A nanobody against a gastropod CARD domain-containing protein, one substitution at a time

Our target was a CARD domain-containing protein from Caenogastropoda, possibly one domain of a longer chain, with this sequence: MAGTGVWIRLLERHRARLTKDPDMNRVVPKLIKRGFFSNVEERQLASVPDASERTDLVLDKLSRDPDAFRGFCMTLEECAPHLLTELLFDRGGKNSFTF

The binder was a nanobody, numbered straight along its chain, and it began as: DVQLVESGGGLVQAGGSLRLSCAASGFTFGSYAMYWGRQAPGKGREWVSGISSDGDNPAYASSVKGRFTISRDNAKNTLYLQMNNLKPEDTALYYCVKIELYWNDDGQLEAVEIYWGQGTQVTVSS

Folding the sequences together gives this model.
């Protein structure tokens, strides 16, 4: 699929940054409330006490579920917009990108 | 058409303050996160600050954190940047920025478009 490899690579490039960013503690619960996770997945996440490890599992979900990834981008725009710019764009002044 | 018009730049001594404004039109301003970017002479564009659509979640580049404050007034379609304790390295053309994401029929990210205004010049003398 065109584009699938791109967002997986973007997530992997930024994984360490995202799992350690305290703004993700605000992003992850909001993303879960949007309903992209099944009851089984939510129970799995709730059983993990470490926030960084929970975020890591969330990122794994995003890598395999394009609807969840879209929801993540929406959630970043709502409550952590700087992470959206860091995740989706190379620097250098380009006005548009295609995948 | 998306229009982003910055104002409030000028010449200021180091340690001084300026407040930038951006008048936005051509889109539903309150539905979008907004950003400030800048371009210093001879350098690429960089992101300075961003703020969520409702104004409740500001964020800053490390180089400006604690000195700059982003805010918005959704009733006036206006974005602000209060710049305090300005330094010569803050000298740049400052841009109001809007990001649009495009998704294809399969639900995958297809394209990103970044709208930059014309900019307002900030010059900080030593």

Everything I'll describe, the structures as much as the binding outcomes, was computed, and none of it has been measured at the bench.

The first design carried Q108F, in the binder's CDR3. Should Q108F be adopted, the prediction was that the target would be held about equally tightly, so the incumbent kept Gln108. Gln108 had hydrogen-bonded to the target's Thr4 and rested against Trp7 and Pro66. Phe108 gave up that hydrogen bond but still touched all three residues. My inference is that added aromatic packing roughly paid for the lost polar contact.

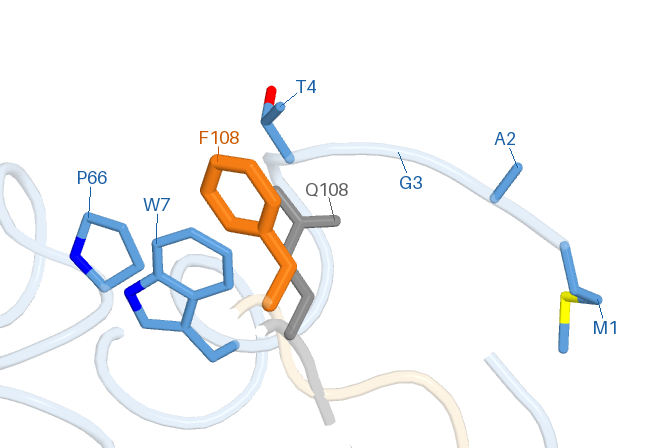
Close-up of Q108F, with the old side chain in gray, the new one in orange and target residues including Thr4, Trp7 and Pro66 in blue. Only one of the repeated predictions is pictured each time, with dashes for its possible hydrogen bonds; the text follows the consensus of the predictions, so the two can differ.

Next came two CDR3 substitutions together, L101E and L109S. The L101E, L109S variant was thought to leave this binder far less able to bind the target, and the incumbent stood. In the incumbent, Leu101 packed against the target's Cys73 and Leu109 against Phe99. The model offered no trustworthy placement for the new side chains, so we can't read their contacts. Both changes swapped a greasy side chain for a polar one, which probably suited these nonpolar contacts poorly, but the pair doesn't tell us which mattered more.

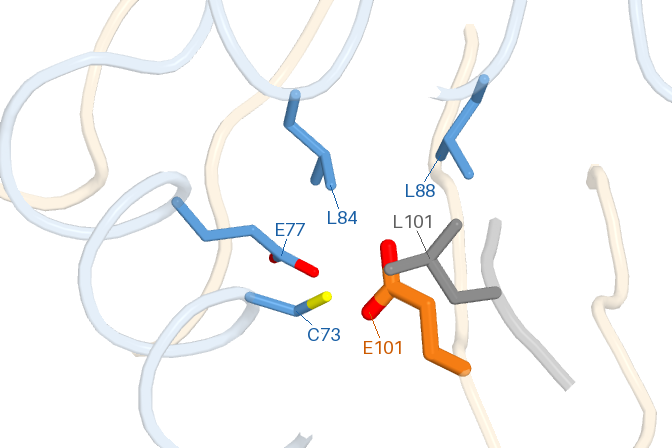
Close-up of L101E, with the target's Cys73, Glu77, Leu84 and Leu88 drawn.

Then I51D, in CDR2. The I51D variant showed essentially unchanged predicted binding to the target, and the incumbent kept Ile51. That isoleucine had only grazed the target's Pro81, and Asp51 did the same. With so little contact at stake, even a switch from greasy to charged plausibly had little to act on.

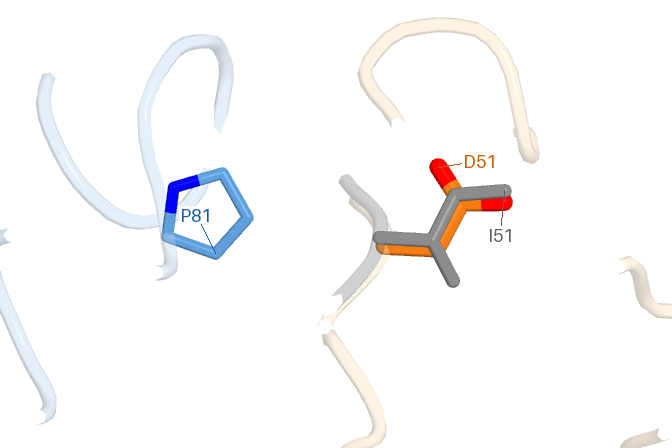
Close-up of I51D beside the target's Pro81.

Over in CDR1, the next substitution was Y32L. In the model, Y32L leaves binding to the target about unchanged, so Tyr32 stayed. It had made only marginal contact with the target's Glu77, and Leu32 was no closer. Losing an aromatic ring and its hydroxyl seems to have cost little because neither was doing much at the interface.

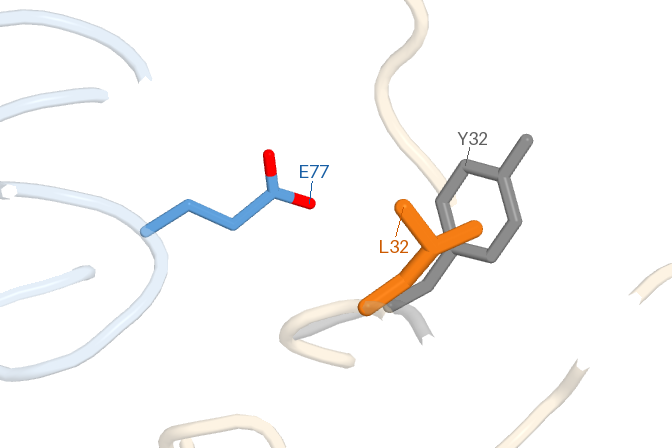
Close-up of Y32L beside the target's Glu77.

Back to CDR3, for I99P and L109G in one design. If I had to sum up I99P with L109G in a word, it'd be worse, and by a large predicted margin. The incumbent was kept. Its Ile99 packed on the target's Phe89, and its Leu109 on Phe99. No reliable pose emerged for the variant. Proline is rigid and glycine has no side chain to pack, so either change could have hurt; the design doesn't separate them.

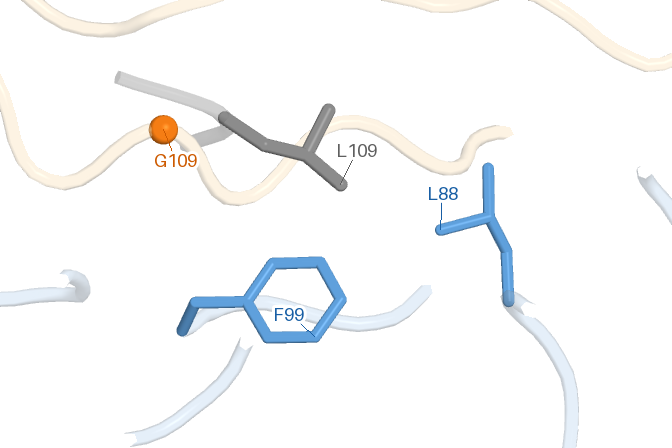
Close-up of L109G, the variant laid onto the earlier design's pose, with the target's Leu88 and Phe99 drawn.

The same two positions came up again, now as I99G and L109I. Scored the I99G, L109I variant; verdict strongly detrimental, as a prediction, and the incumbent remained. This time position 109 kept a greasy side chain, while Gly99 had nothing to set against the target's Phe89. That makes the loss at 99 a reasonable suspect, but again the two changes arrived together, and the modelled pose was too uncertain to settle it.

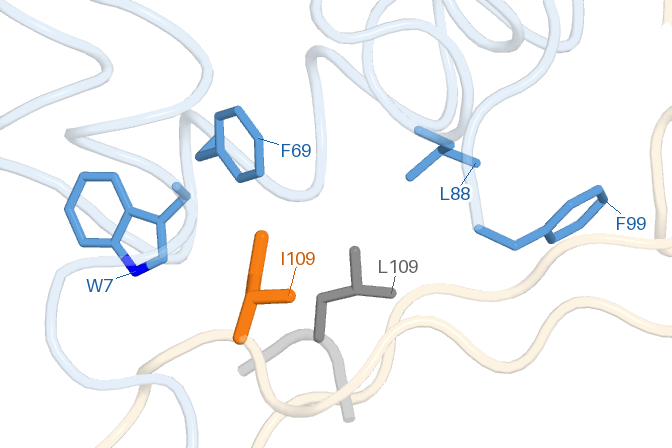
Close-up of L109I, with the target's Trp7, Phe69, Leu88 and Phe99 drawn.

In CDR1, the next design had A33P. Should A33P be adopted, the target was expected to be held about equally tightly, and Ala33 stayed in the incumbent. Alanine had packed on the target's Glu77; Pro33 did that and also reached Pro81. Elsewhere, the binder's Leu101 picked up Leu84. The extra contacts brought no clear predicted gain, and they don't tell us why.

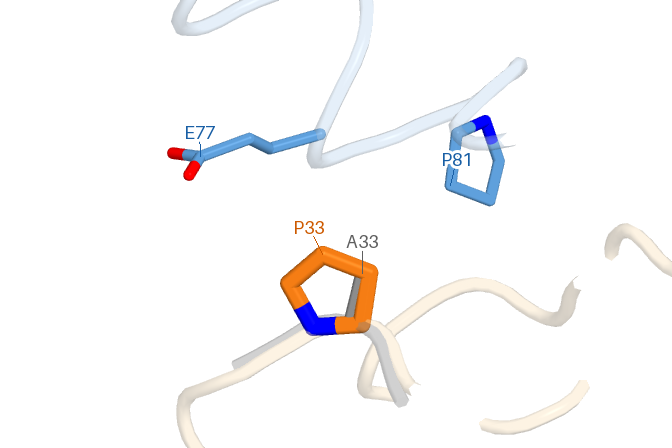
Close-up of A33P, with the target's Glu77 and Pro81 drawn.

Now position 101 by itself, with L101N. The L101N variant was thought to leave this binder far less able to bind the target, so Leu101 was retained. This was a single substitution, so the predicted loss belongs to it. Leu101 had packed on the target's Cys73; Asn101 could not be placed with confidence. Asparagine is polar, and I'd infer that it was a poor replacement for a greasy side chain at this spot.

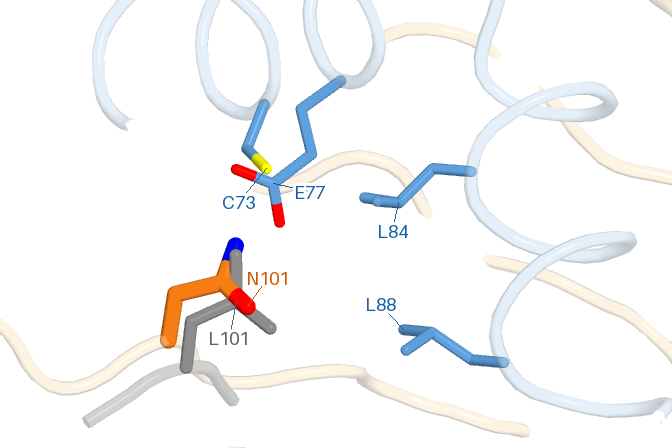
Close-up of L101N, with the target's Cys73, Glu77, Leu84 and Leu88 drawn.

The following design paired A59L in CDR2 with E113A in CDR3. The A59L, E113A variant showed reduced predicted binding to the target, and neither substitution was carried forward. Ala59 had packed on the target's His82, while Glu113 had only brushed Asn95 and Ser96. Leucine is much larger than alanine and may have crowded His82. Without a dependable pose, that's only a possibility, and E113A can't be excluded as a contributor.

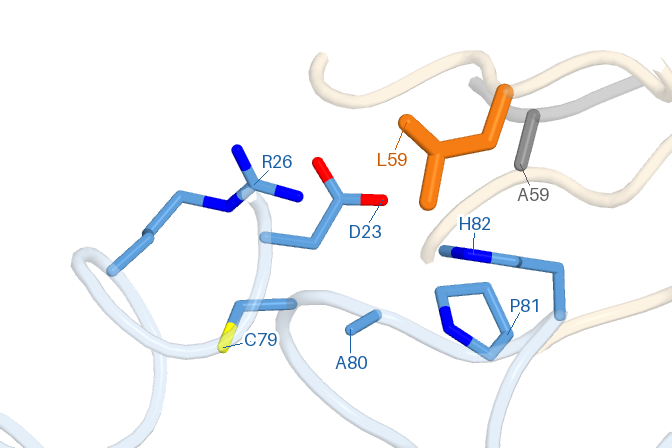
Close-up of A59L, with the target's Asp23, Arg26, Cys79, Ala80, Pro81 and His82 drawn.

Another pair followed: N57S in CDR2 and W103F in CDR3. Together, N57S and W103F weaken predicted binding to the target, and the incumbent kept both original residues. Asn57 had packed on the target's Cys79, and Trp103 had covered Phe69, Arg70 and Cys73. Both replacements are smaller, so some packing may have been lost, but the variant's contacts were too uncertain to confirm it or to divide the blame.

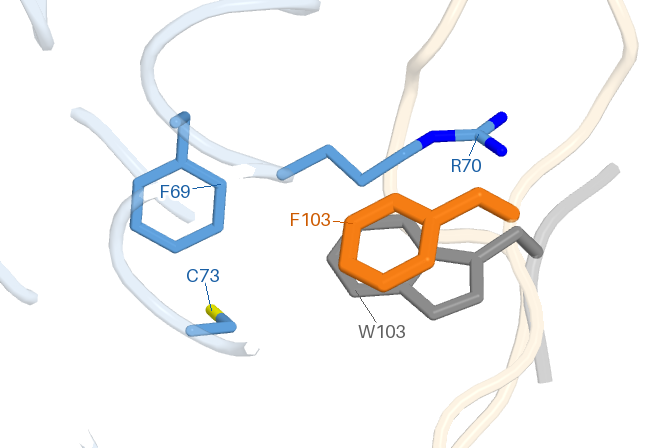
Close-up of W103F, with the target's Phe69, Arg70 and Cys73 drawn.

Position 101 returned with L101I. If I had to sum up L101I in a word, it'd be better, at least as predicted, and Ile101 joined the incumbent. Leu101 had touched only Cys73 on the target; Ile101 touched Cys73, Leu84 and Leu88. The whole pose shifted too: Ala33's backbone gained a hydrogen bond to Glu77 and Trp47 reached Phe97, while Leu109 let go of Phe99 and Val112 of Phe97. The fuller greasy contact around Ile101 is a likely reason for the gain.

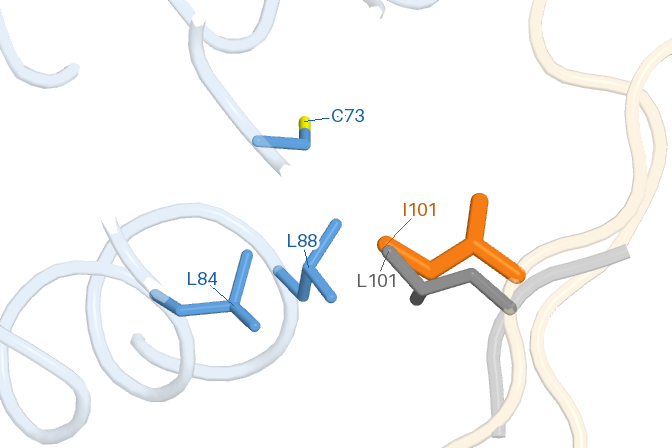
Close-up of L101I, with the target's Cys73, Leu84 and Leu88 drawn.

On that new incumbent, W103F was tried alone. Scored the W103F variant; verdict strongly detrimental, in prediction, so Trp103 stayed. Phe103 still packed on the target's Arg70 and Cys73 but lost Phe69. The pose moved again: Leu109, Glu110 and Val112 regained contacts with the target's Phe97 and Phe99, while Ala33 lost its bond to Glu77. Phenylalanine has a smaller aromatic surface than tryptophan, and the regained contacts evidently didn't make up for the change.

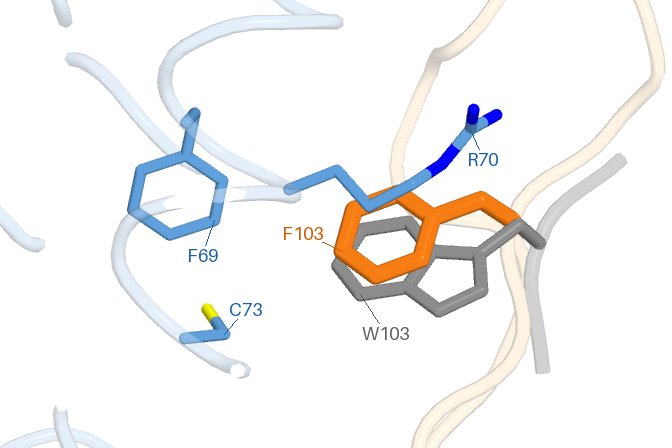
Close-up of W103F on the Ile101 design, with the target's Phe69, Arg70 and Cys73 drawn.

Next was A33I, in CDR1. Should A33I be adopted, the model expected the target to be held much more weakly, and Ala33 was kept. In the incumbent it packed on the target's Glu77, and its backbone hydrogen-bonded there. Ile33 had no dependable pose. Its bulk might have disturbed that close fit, although Pro33, also larger than alanine, had been tolerated in the earlier pose, so size alone isn't a full explanation.

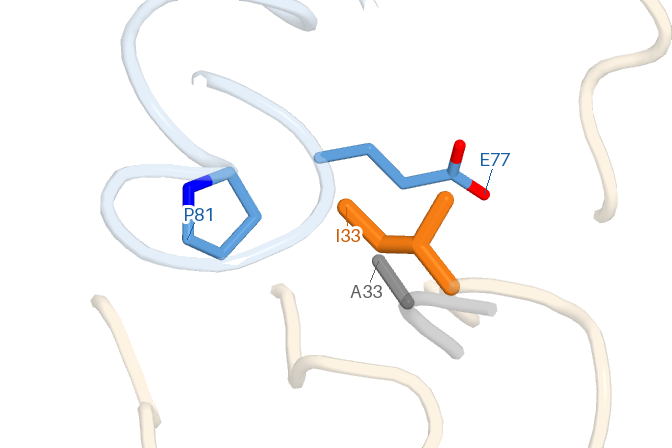
Close-up of A33I, with the target's Glu77 and Pro81 drawn.

Then N57I, in CDR2. The N57I variant was thought to leave this binder far less able to bind the target, and Asn57 remained. It had hydrogen-bonded to the target's Arg26 and packed on Arg26 and Cys79. Ile57 kept only Cys79, and the binder's Trp47 lost Phe97. Isoleucine's side chain can't form hydrogen bonds, so losing the polar link to Arg26 probably contributed.

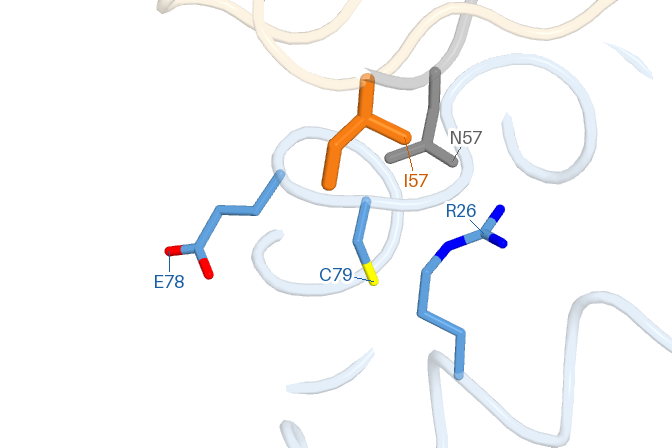
Close-up of N57I, with the target's Arg26, Glu78 and Cys79 drawn.

The N57S and W103F pair was then tried on the Ile101 incumbent. The N57S, W103F variant showed reduced predicted binding to the target, and neither change was adopted. Ser57 swapped the contacts with Arg26 for a side-chain hydrogen bond to Cys79's backbone. Phe103 still touched Phe69, Arg70 and Cys73, so the listed neighbors alone don't explain the loss; a smaller ring could still have packed less well. The predicted drop was milder than with W103F alone, which hints that Ser57 softened it, but N57S was never tested by itself.

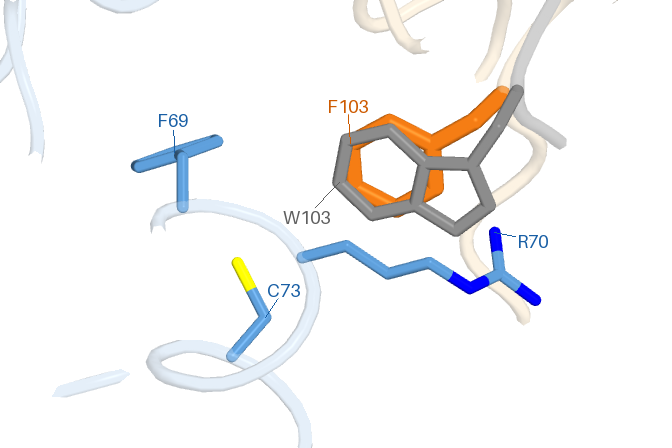
Close-up of W103F from the paired design, with the target's Phe69, Arg70 and Cys73 drawn.

The next substitution was S52G, in CDR2. By the model's reckoning, S52G strengthens binding to the target, and Gly52 joined Ile101 in the incumbent. Ser52 had packed on the target's Pro81; Gly52 hardly made contact. Its neighbors Ser53 and Asp54, however, gained backbone hydrogen bonds with Glu78. Glycine is small and flexible, which may have let the loop settle closer. There were costs: Asp54 sat near the like-charged Glu78, and Asn57 lost its hydrogen bond to Arg26.

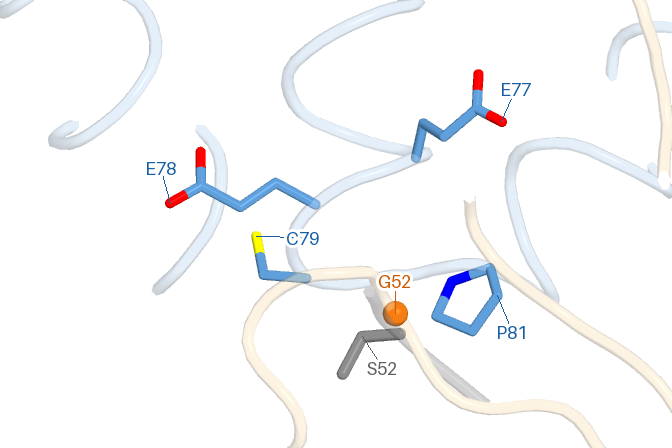
Close-up of S52G, with the target's Glu77, Glu78, Cys79 and Pro81 drawn.

Then S53T in CDR2 came with D105F in CDR3. If I had to sum up S53T with D105F in a word, it'd be better, again as a prediction, and both were carried forward. Thr53 kept the backbone hydrogen bonds with the target's Glu77 and Glu78 that Ser53 had made, and neither Asp105 nor Phe105 touched the target steadily. Trp47 moved from Thr85 to His82, and Asp54 was no longer flagged as crowding Glu78. Easing that repulsion may have helped, but the contacts don't show which substitution earned the gain.

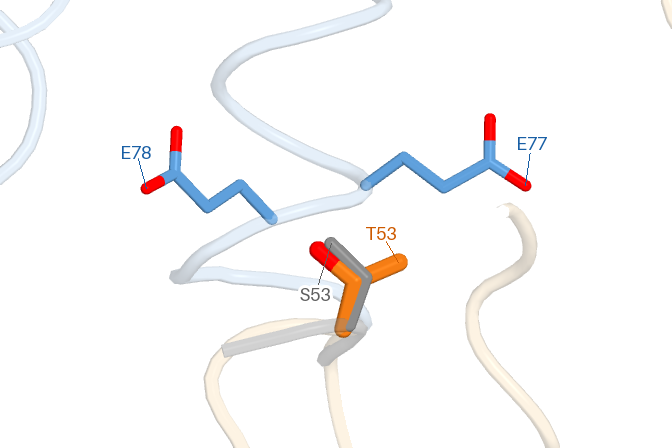
Close-up of S53T, with the target's Glu77 and Glu78 drawn.

That last design was the best overall, predicted to bind far better than the starting one. It carried L101I, S52G, S53T and D105F, and its sequence was: DVQLVESGGGLVQAGGSLRLSCAASGFTFGSYAMYWGRQAPGKGREWVSGIGTDGDNPAYASSVKGRFTISRDNAKNTLYLQMNNLKPEDTALYYCVKIEIYWNFDGQLEAVEIYWGQGTQVTVSS

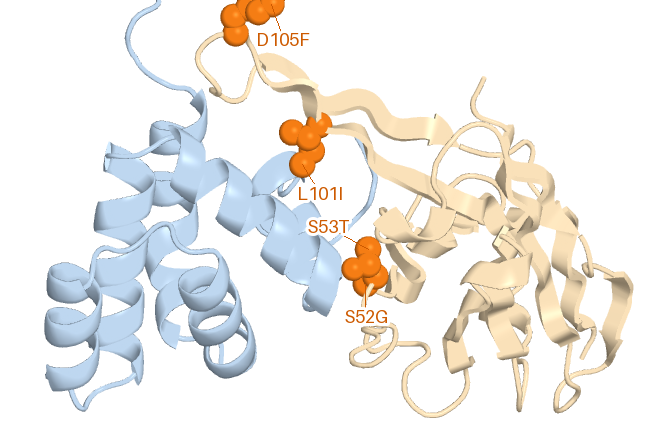
The whole final complex, with the target in pale blue, the binder in pale orange and the side chains that differ from the start as orange spheres.

So what did this target want? At its greasy helical surface, the predictions favored a branched, nonpolar side chain at binder position 101: isoleucine beat leucine, and asparagine was much worse. Beside it, they favored keeping Trp103 over phenylalanine, even where phenylalanine touched the same target residues. Nonpolar residues at 99 and 109 looked sensible against Phe89 and the target's other greasy residues, but those positions were only changed in company, so that advice is tentative.

Around Glu77 and Glu78, the predictions favored a close backbone fit: a small residue at 33, where isoleucine did badly though proline was tolerated earlier, and glycine at 52, with residues 53 and 54 pairing through their backbones. Extra negative charge near those glutamates is best avoided on general grounds. At 57, they favored asparagine, which can reach Arg26, over isoleucine; serine remains unresolved. Keeping Ala59 near His82 is the cautious choice, since leucine there was tried only alongside another change. Positions 32, 51 and 108 were forgiving of the single substitutions tried, so they look like poor places to expect large gains.